Reshaping a minibinder against a bacterial CheW-like domain

The starting design is a 66-residue minibinder with a helix and several beta strands, and the prediction finds no convincing way to seat it on its target, a bacterial CheW-like domain-containing protein. Every structure and every binding effect described here is computed, and none has been measured.

Target: MVEDKLVIGLNGLKLAINTAEVAGIVSVTHPTYLPHQSGFVSGVISLRGEPVTVVDVRKAFNLQTVSGARHIVVVVTDSKRTLGLDTGEAETSFLWTEELKQCVIKNDGGRFTNGTITLDAADYIIVNWHAMFDEAARLLKTEETHG

Starting design: MIEIIEFDNKEELDKYFSEQQKDDSIEIEFKPFKDDDGNLYIYVIDWWEDDDGELDSEKKILKLNN

Folding the sequences together gives this model.
């Protein structure tokens, strides 16, 4: 059974995340930057007063980043770890289980991918945000050790 | 009183949700579900900062009619 998805439409790419793992969507204009940012780690935001580390999914998928006044950050969580996914000015939509009954799922993968959904001649990358969390943690720990 | 916003089609729901997130932070309170008639419900909490810089919120129900 394919779970309901939040879809993030980026320039030329569609990403999918289980809605059950989405804690919120945060609109920011002035993100708080971390010292010695790696590019992949965008900074930190606040969700209900809690700090959330943010990674740039556009850089994670080698997309061109377009400067914008506002960033849409999709906050994902599994009750133990929480991560913000900076999508820039992406648009969001939903794919519900009923719509997904006819999809084709391939267990292909890249570094930050848990597979691909094909539906109605469109492809959606299932995001492996746990891998993104691990990479962000690795980068921040390395900078702390050297700094 | 919780505001219920009804939509007759998926495109209107997607547009509303995408436009609301540009100004507000949106929490999805729990997994969306359908009633016996096939209507879809999304329980959300919208957050913003009020004029004093305090976090304020409003619960809403997004309903997609079958």

Each variant is built on the baseline, the best design so far, and compared with it. Substitutions always refer to the binder.

The first variant, F17L/L40Y, ranks lower than the starting design. It trades an aromatic ring in the helix for a smaller aliphatic side chain and does the reverse in the third strand. Neither design has a dependable pose, so there are no contacts to explain the drop.

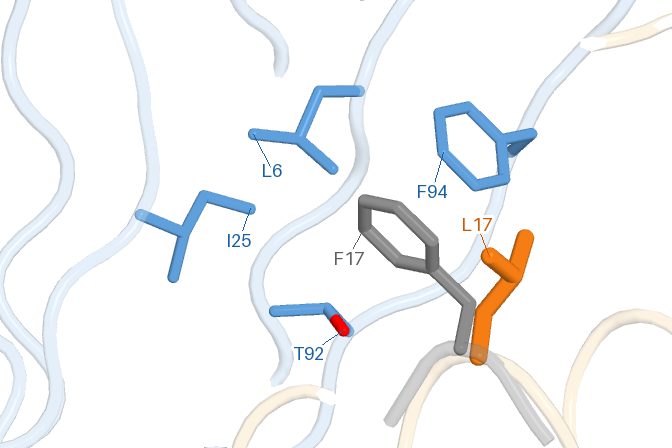
F17L near target Leu6, Ile25, Thr92 and Phe94, with the old side chain in gray, the new one in orange and target residues in blue. Throughout, dashed lines are the polar contacts of just the one model drawn; the text goes by what most predictions agree on, which may be fewer bonds.

L13P/P32A also ranks lower, and its placement stays uncertain. Proline lacks the backbone NH that a helix uses for hydrogen bonding, so Pro13 may disturb the fold. Its effect cannot be separated from the removal of a proline in the second strand.

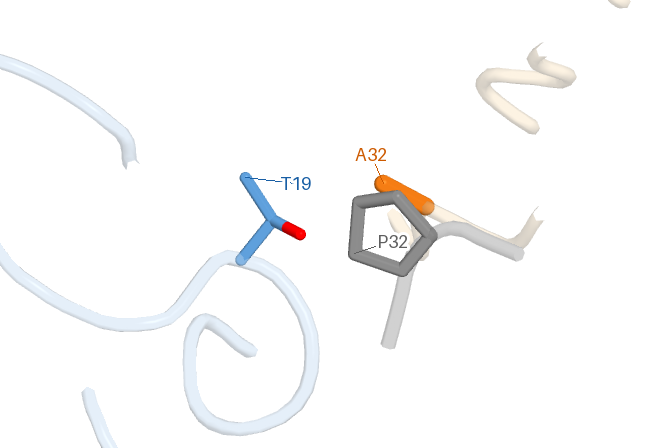
P32A beside target Thr19, with the old binder laid onto the new pose.

With S18L/I26V, the design ranks below the baseline. A small polar residue in the helix becomes hydrophobic, a loop isoleucine loses a carbon, and no clear interface emerges.

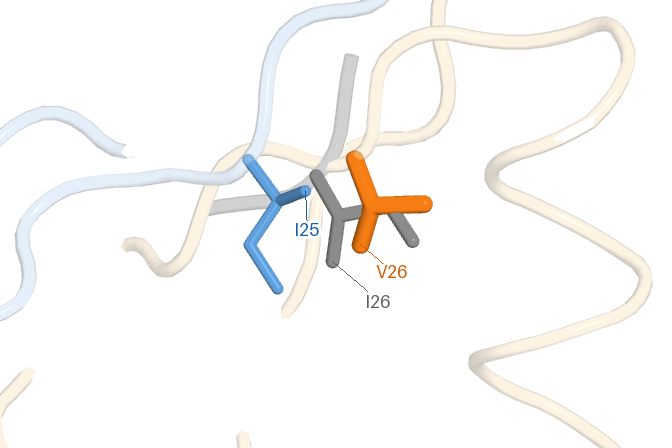
I26V and target Ile25.

D23E/E27D ranks lower as well. Both charges survive, with the loop side chain growing longer and the strand side chain shorter. Aspartate generally suits strands less well than glutamate, though without a settled pose that is only a possible cause.

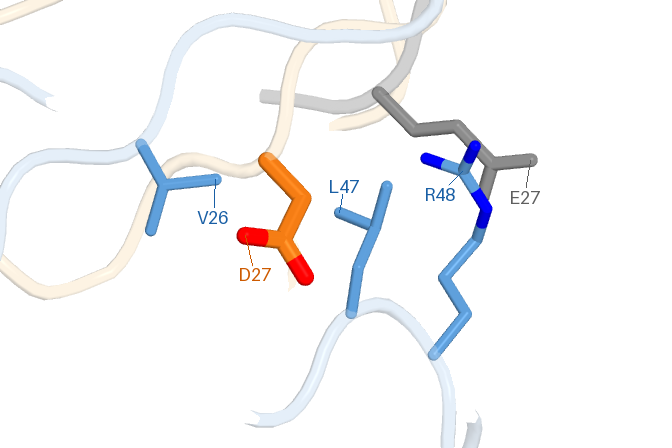
E27D with target Val26, Leu47 and Arg48, the old binder laid onto the new pose.

Combining L13F/F17L/I26V/E27L gives a lower rank. This variant rearranges the helix's hydrophobic bulk, trims the loop and removes a charge from the second strand. It still finds no definite site, and no single substitution can be blamed.

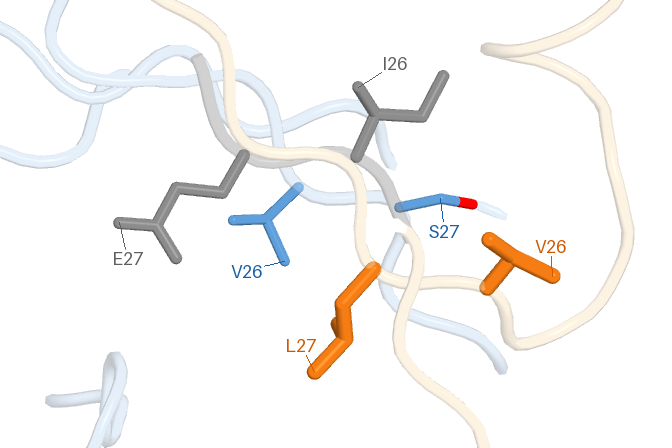
E27L and I26V near target Val26 and Ser27, with the old binder laid onto the new pose.

I42V leaves the rank about where it was. Valine keeps the branched, hydrophobic character that suits the third strand, which may be why it is tolerated. The pose remains unresolved and Ile42 stays.

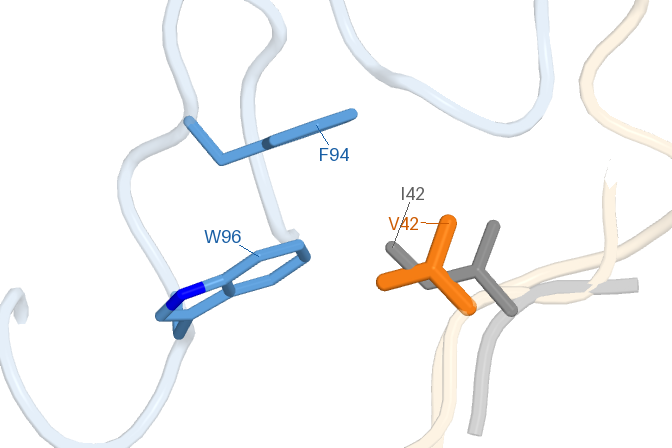
I42V alongside target Phe94 and Trp96.

The same trim in the second strand, I28V, ranks lower. No reliable contacts account for it, but this substitution comes alone, so the full isoleucine is preferred here, perhaps for packing within the binder.

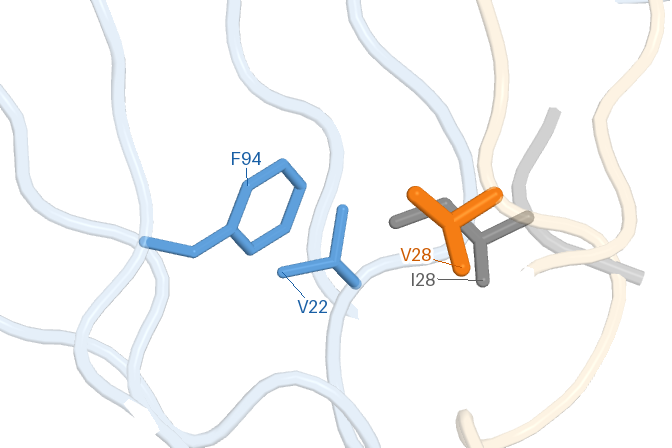
I28V with target Val22 and Phe94.

D24N ranks level with the baseline. Removing this loop charge while keeping the side chain's shape does nothing evident to settle the binder, and Asp24 is retained.

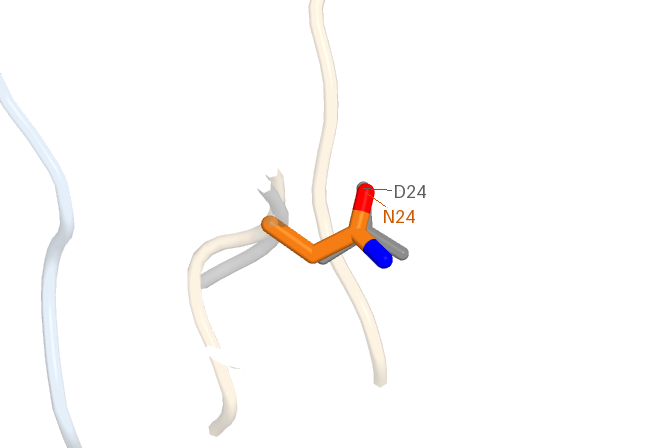
D24N, with no target residue close enough to be drawn.

On its own, F17A ranks lower. Alanine removes the whole aromatic ring from this helix position. Both poses are uncertain, so the ring could be serving the fold, an interface or both. The starting design remains the baseline.

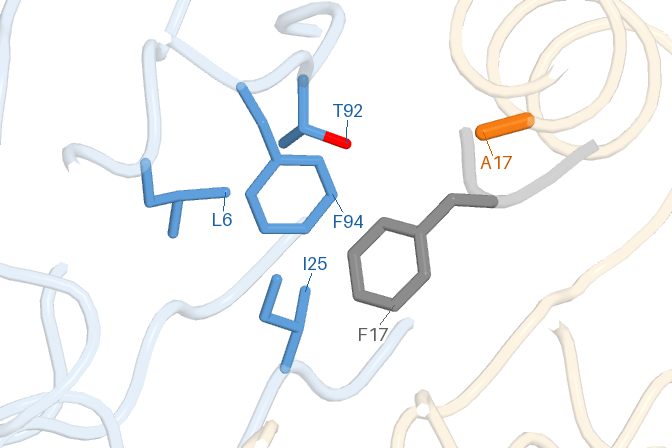
F17A near target Leu6, Ile25, Thr92 and Phe94.

S18D/K34T/L40P ranks higher and becomes the baseline. The binder now has a credible predicted pose. Asp18 in the helix lies against target Glu91 and hydrogen bonds to both the backbone and the side chain of target Thr92. A carboxylate is a good acceptor for backbone NH and hydroxyl groups, so it plausibly fixes the helix against this target strand.

Pro40, in the third strand, rests against target Trp96, a familiar pairing of a proline ring with an aromatic face. Thr34 makes no consistent contact with the target. The three arrive together, so the gain belongs to the set.

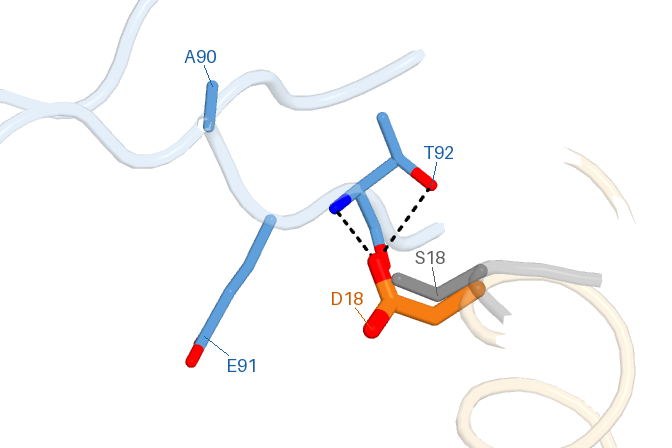
S18D with target Ala90, Glu91 and Thr92.

F17Y/E29Q ranks far lower, and the defined pose disappears. In the baseline, the binder's Phe17 sits against target Ile25 and Phe94, while its Glu29 forms a salt bridge with target Arg48. Tyrosine brings a hydroxyl to a hydrophobic patch, where it may find neither room nor a partner, and glutamine removes the charge behind the salt bridge. Either could be responsible. A need for a large, wholly nonpolar ring at position 17 would also fit the earlier leucine and alanine variants.

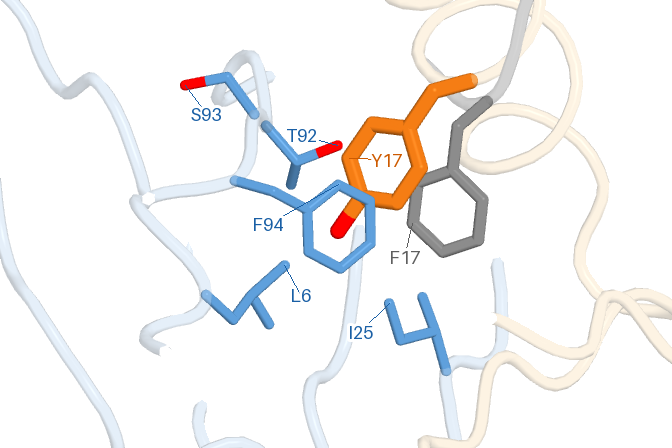
F17Y near target Leu6, Ile25, Thr92, Ser93 and Phe94, with the variant laid onto the earlier design's pose.

The single substitution Q21V ranks far higher and is carried forward. Gln21, one helical turn beyond Phe17, lies against target Ile25 and Thr92, and Val21 touches the same residues. The partners therefore do not explain the gain, but the chemistry may. Glutamine is flexible and ends in an amide that is costly to shield from water. Valine offers a compact hydrocarbon surface to Ile25 and probably extends the hydrophobic patch around Phe17.

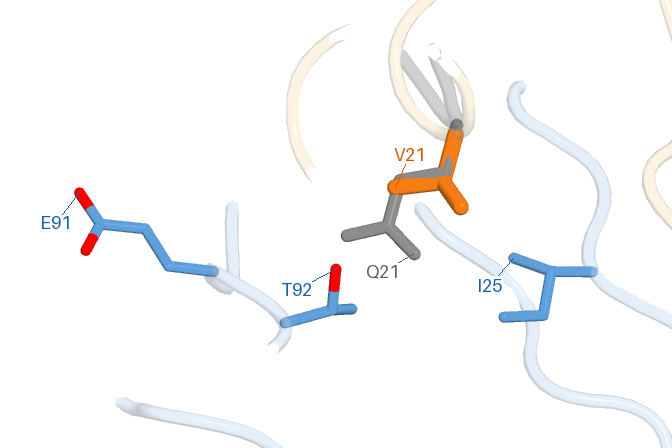
Q21V against target Ile25, Glu91 and Thr92.

P32Q/L55M ranks higher and takes over as the baseline. Pro32, in the second strand, touches target Thr19 and Trp96. Gln32 keeps those neighbors, reaches target Asp4 and Phe94, and hydrogen bonds to Thr19 and the backbone of target Leu95. Its long side chain can lie along aromatic residues while its amide finds polar partners, something proline cannot offer. Met55, in the fourth strand, rests on target Arg48 just as Leu55 does.

Elsewhere, the binder's Asp24 now touches and hydrogen bonds to target Thr29. Binder Lys10 loses a salt bridge with target Glu99, and Val21 loses contact with target Thr92. The new contacts make Gln32 the likelier source of the improvement, though it is not tested alone.

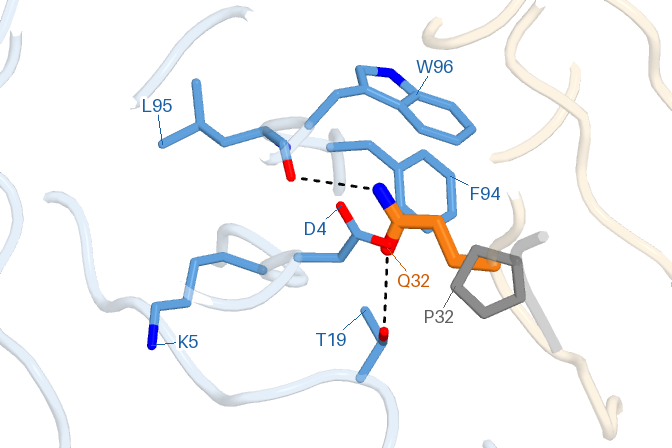
P32Q among target Asp4, Thr19, Phe94, Leu95 and Trp96.

D24E makes no real difference to the rank, so Asp24 stays. Like aspartate, glutamate lies against target Ser27 and Thr29 and hydrogen bonds to Thr29. The loop seems able to accommodate the extra length without profiting from it.

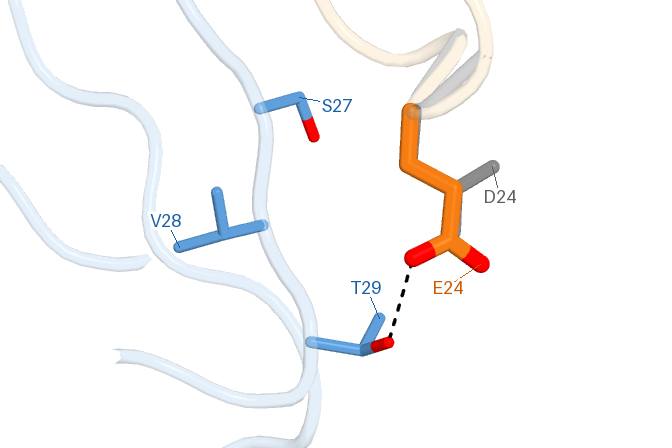
D24E beside target Ser27, Val28 and Thr29.

D18K/I28T/Q32A/W47Y ranks lower and is set aside. Lys18 forms a salt bridge with target Glu91 but gives up the hydrogen bonds that Asp18 makes to target Thr92. Ala32 still touches target Thr19, Phe94 and Trp96, and bonds to Thr19 through its own backbone, but loses target Asp4 and the bond to Leu95. Thr28 preserves the backbone-to-backbone hydrogen bond that Ile28 makes with target Ile25, while placing a smaller, polar side chain where even valine ranks lower. In the third strand, Tyr47 takes over Trp47's contact with target Arg48.

The binder's Phe30 picks up target Gly24, and its Thr34 gains hydrogen bonds to target Asp4. Meanwhile binder Leu13 leaves target Phe94 and binder Asp24 leaves target Thr29. The causes are entangled, but an attractive new charge pair evidently does not guarantee better predicted binding.

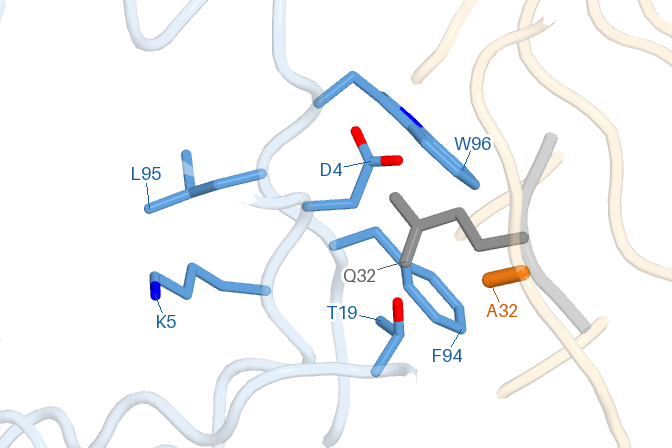
Q32A among target Asp4, Thr19, Phe94, Leu95 and Trp96.

For E29S/Q32K/D50N, the rank is essentially unchanged, and the baseline stands. Lys32 stays against target Asp4 and Trp96 and forms salt bridges with Asp4 and Glu98, at the cost of glutamine's hydrogen bonds and its contact with Thr19 and Phe94. Binder Lys10 reaches target Phe94 and recovers its salt bridge with Glu99, and Val21 touches target Thr92 again. These gains and losses may roughly cancel.

In this baseline, Glu29 only grazes target Ala23, Gly24 and Arg48, and Ser29 does likewise. Position 50 has no lasting target contact as either residue. That the design tolerates losing the charge at 29 here points toward Tyr17 as the trouble in F17Y/E29Q, though the baselines differ.

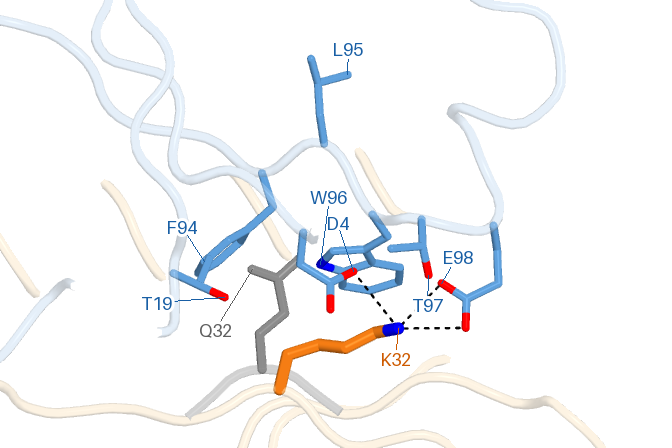
Q32K with target Asp4, Thr19, Trp96 and Glu98.

T34I/Y41L ranks about the same as the baseline and is not kept. Thr34 in the second strand only brushes target Trp96, whereas Ile34 makes proper contact with it. Position 41 in the third strand stays at the fringe of that ring as either tyrosine or leucine. Elsewhere, the backbone of binder Lys22 loses a hydrogen bond to target Ser27, and binder Asp24 comes away from target Thr29. Any benefit from covering more of the tryptophan may be offset by those losses.

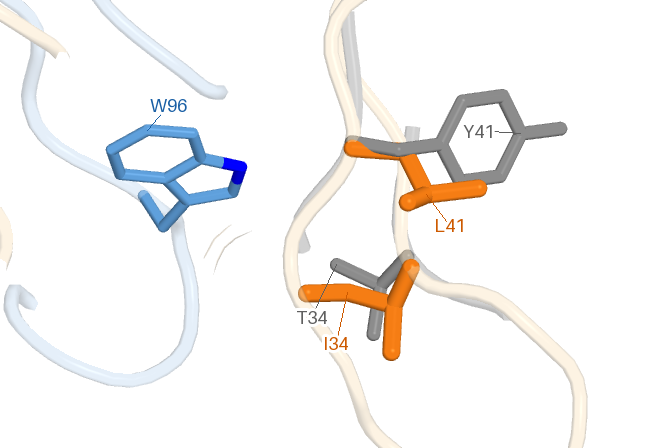
T34I and Y41L around target Trp96.

D24E/E27Q/F33Y/Y41K ranks higher and becomes the baseline. In the second strand, Glu27 lies against target Val26, Leu47 and Arg48 and hydrogen bonds to the Arg48 backbone. Gln27 no longer packs against Arg48, but keeps that bond and the other contacts and adds a bond to the backbone of target Ser46. An amide can donate as well as accept hydrogen bonds, and it sits beside hydrophobic residues more easily than a charge does.

Phe33 only skims target Trp96, while Tyr33 hydrogen bonds to it through the binder's backbone. That suggests a small shift of the strand, since the new hydroxyl is not the group involved. Lys41 remains marginal to Trp96, as Tyr41 is. Glu24 keeps the contact with target Ser27 and the bond to Thr29, and the backbone of binder Lys22 loses a bond to target Arg70. Since D24E alone changes little, the gain probably involves the other substitutions, none of which is isolated.

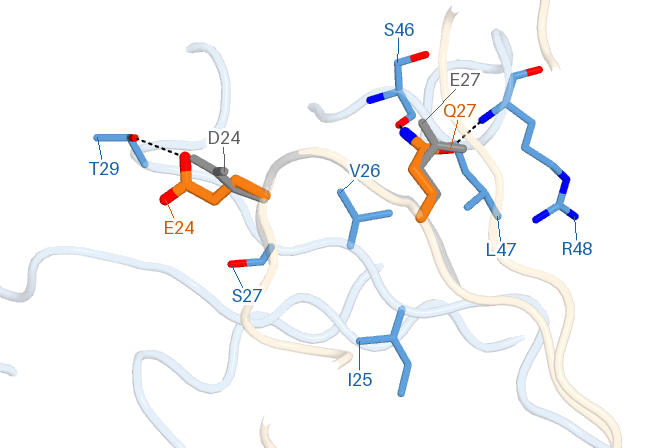
E27Q and D24E with target Val26, Ser27, Thr29, Ser46, Leu47 and Arg48.

The best design overall carries S18D/Q21V/D24E/E27Q/P32Q/F33Y/K34T/L40P/Y41K/L55M. It ranks far higher than the starting design, and its interface is predicted with confidence.

Final design: MIEIIEFDNKEELDKYFDEQVKDESIQIEFKQYTDDDGNPKIYVIDWWEDDDGEMDSEKKILKLNN

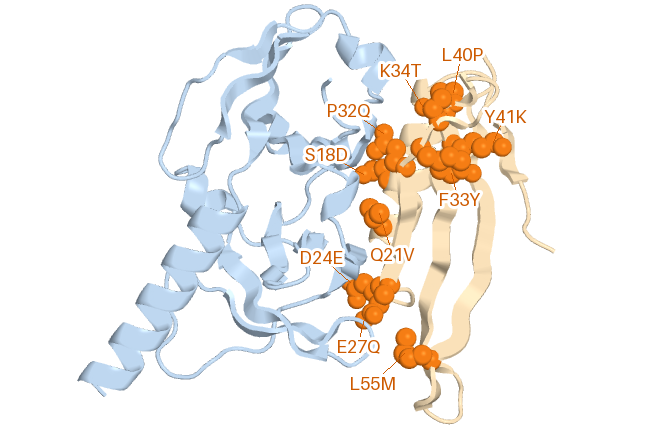
The whole final complex, with the target in pale blue, the binder in pale orange and side chains that differ from the start as orange spheres.

The predictions favor a binder that covers the target's hydrophobic surface at Ile25, Phe94 and Trp96. In the helix, that means a nonpolar aromatic at 17 and a compact hydrophobic residue at 21, the clearest single gain, with Leu13 lying on Phe94 and Trp96. From the strands, the binder's Phe30 meets target Leu6, Thr19, Val22, Ile25 and Phe94, while its Pro40 and Ile42 help cover Trp96. Isoleucine is preferred at 28, where the binder's backbone pairs with that of target Ile25.

Around this core, the favored designs use polar side chains that reach the target's backbone. These are aspartate at 18 for Thr92, glutamine at 27 for Ser46 and Arg48, and glutamine at 32 for Leu95, although each enters alongside other substitutions. Binder Lys10 and Asp14 bond to the backbone of target Phe94 in the same way. Target Arg48 is met by binder Trp47 and Met55 and by a salt bridge from Glu29, which appears dispensable. Position 24 accepts either acidic residue.

The predictions argue against shrinking Phe17 or Ile28 and against returning to glutamine at 21. With less certainty, they also disfavor a hydroxyl on the ring at 17, a proline at 13, alanine at 32, and exchanging Asp18's hydrogen bonds for a salt bridge.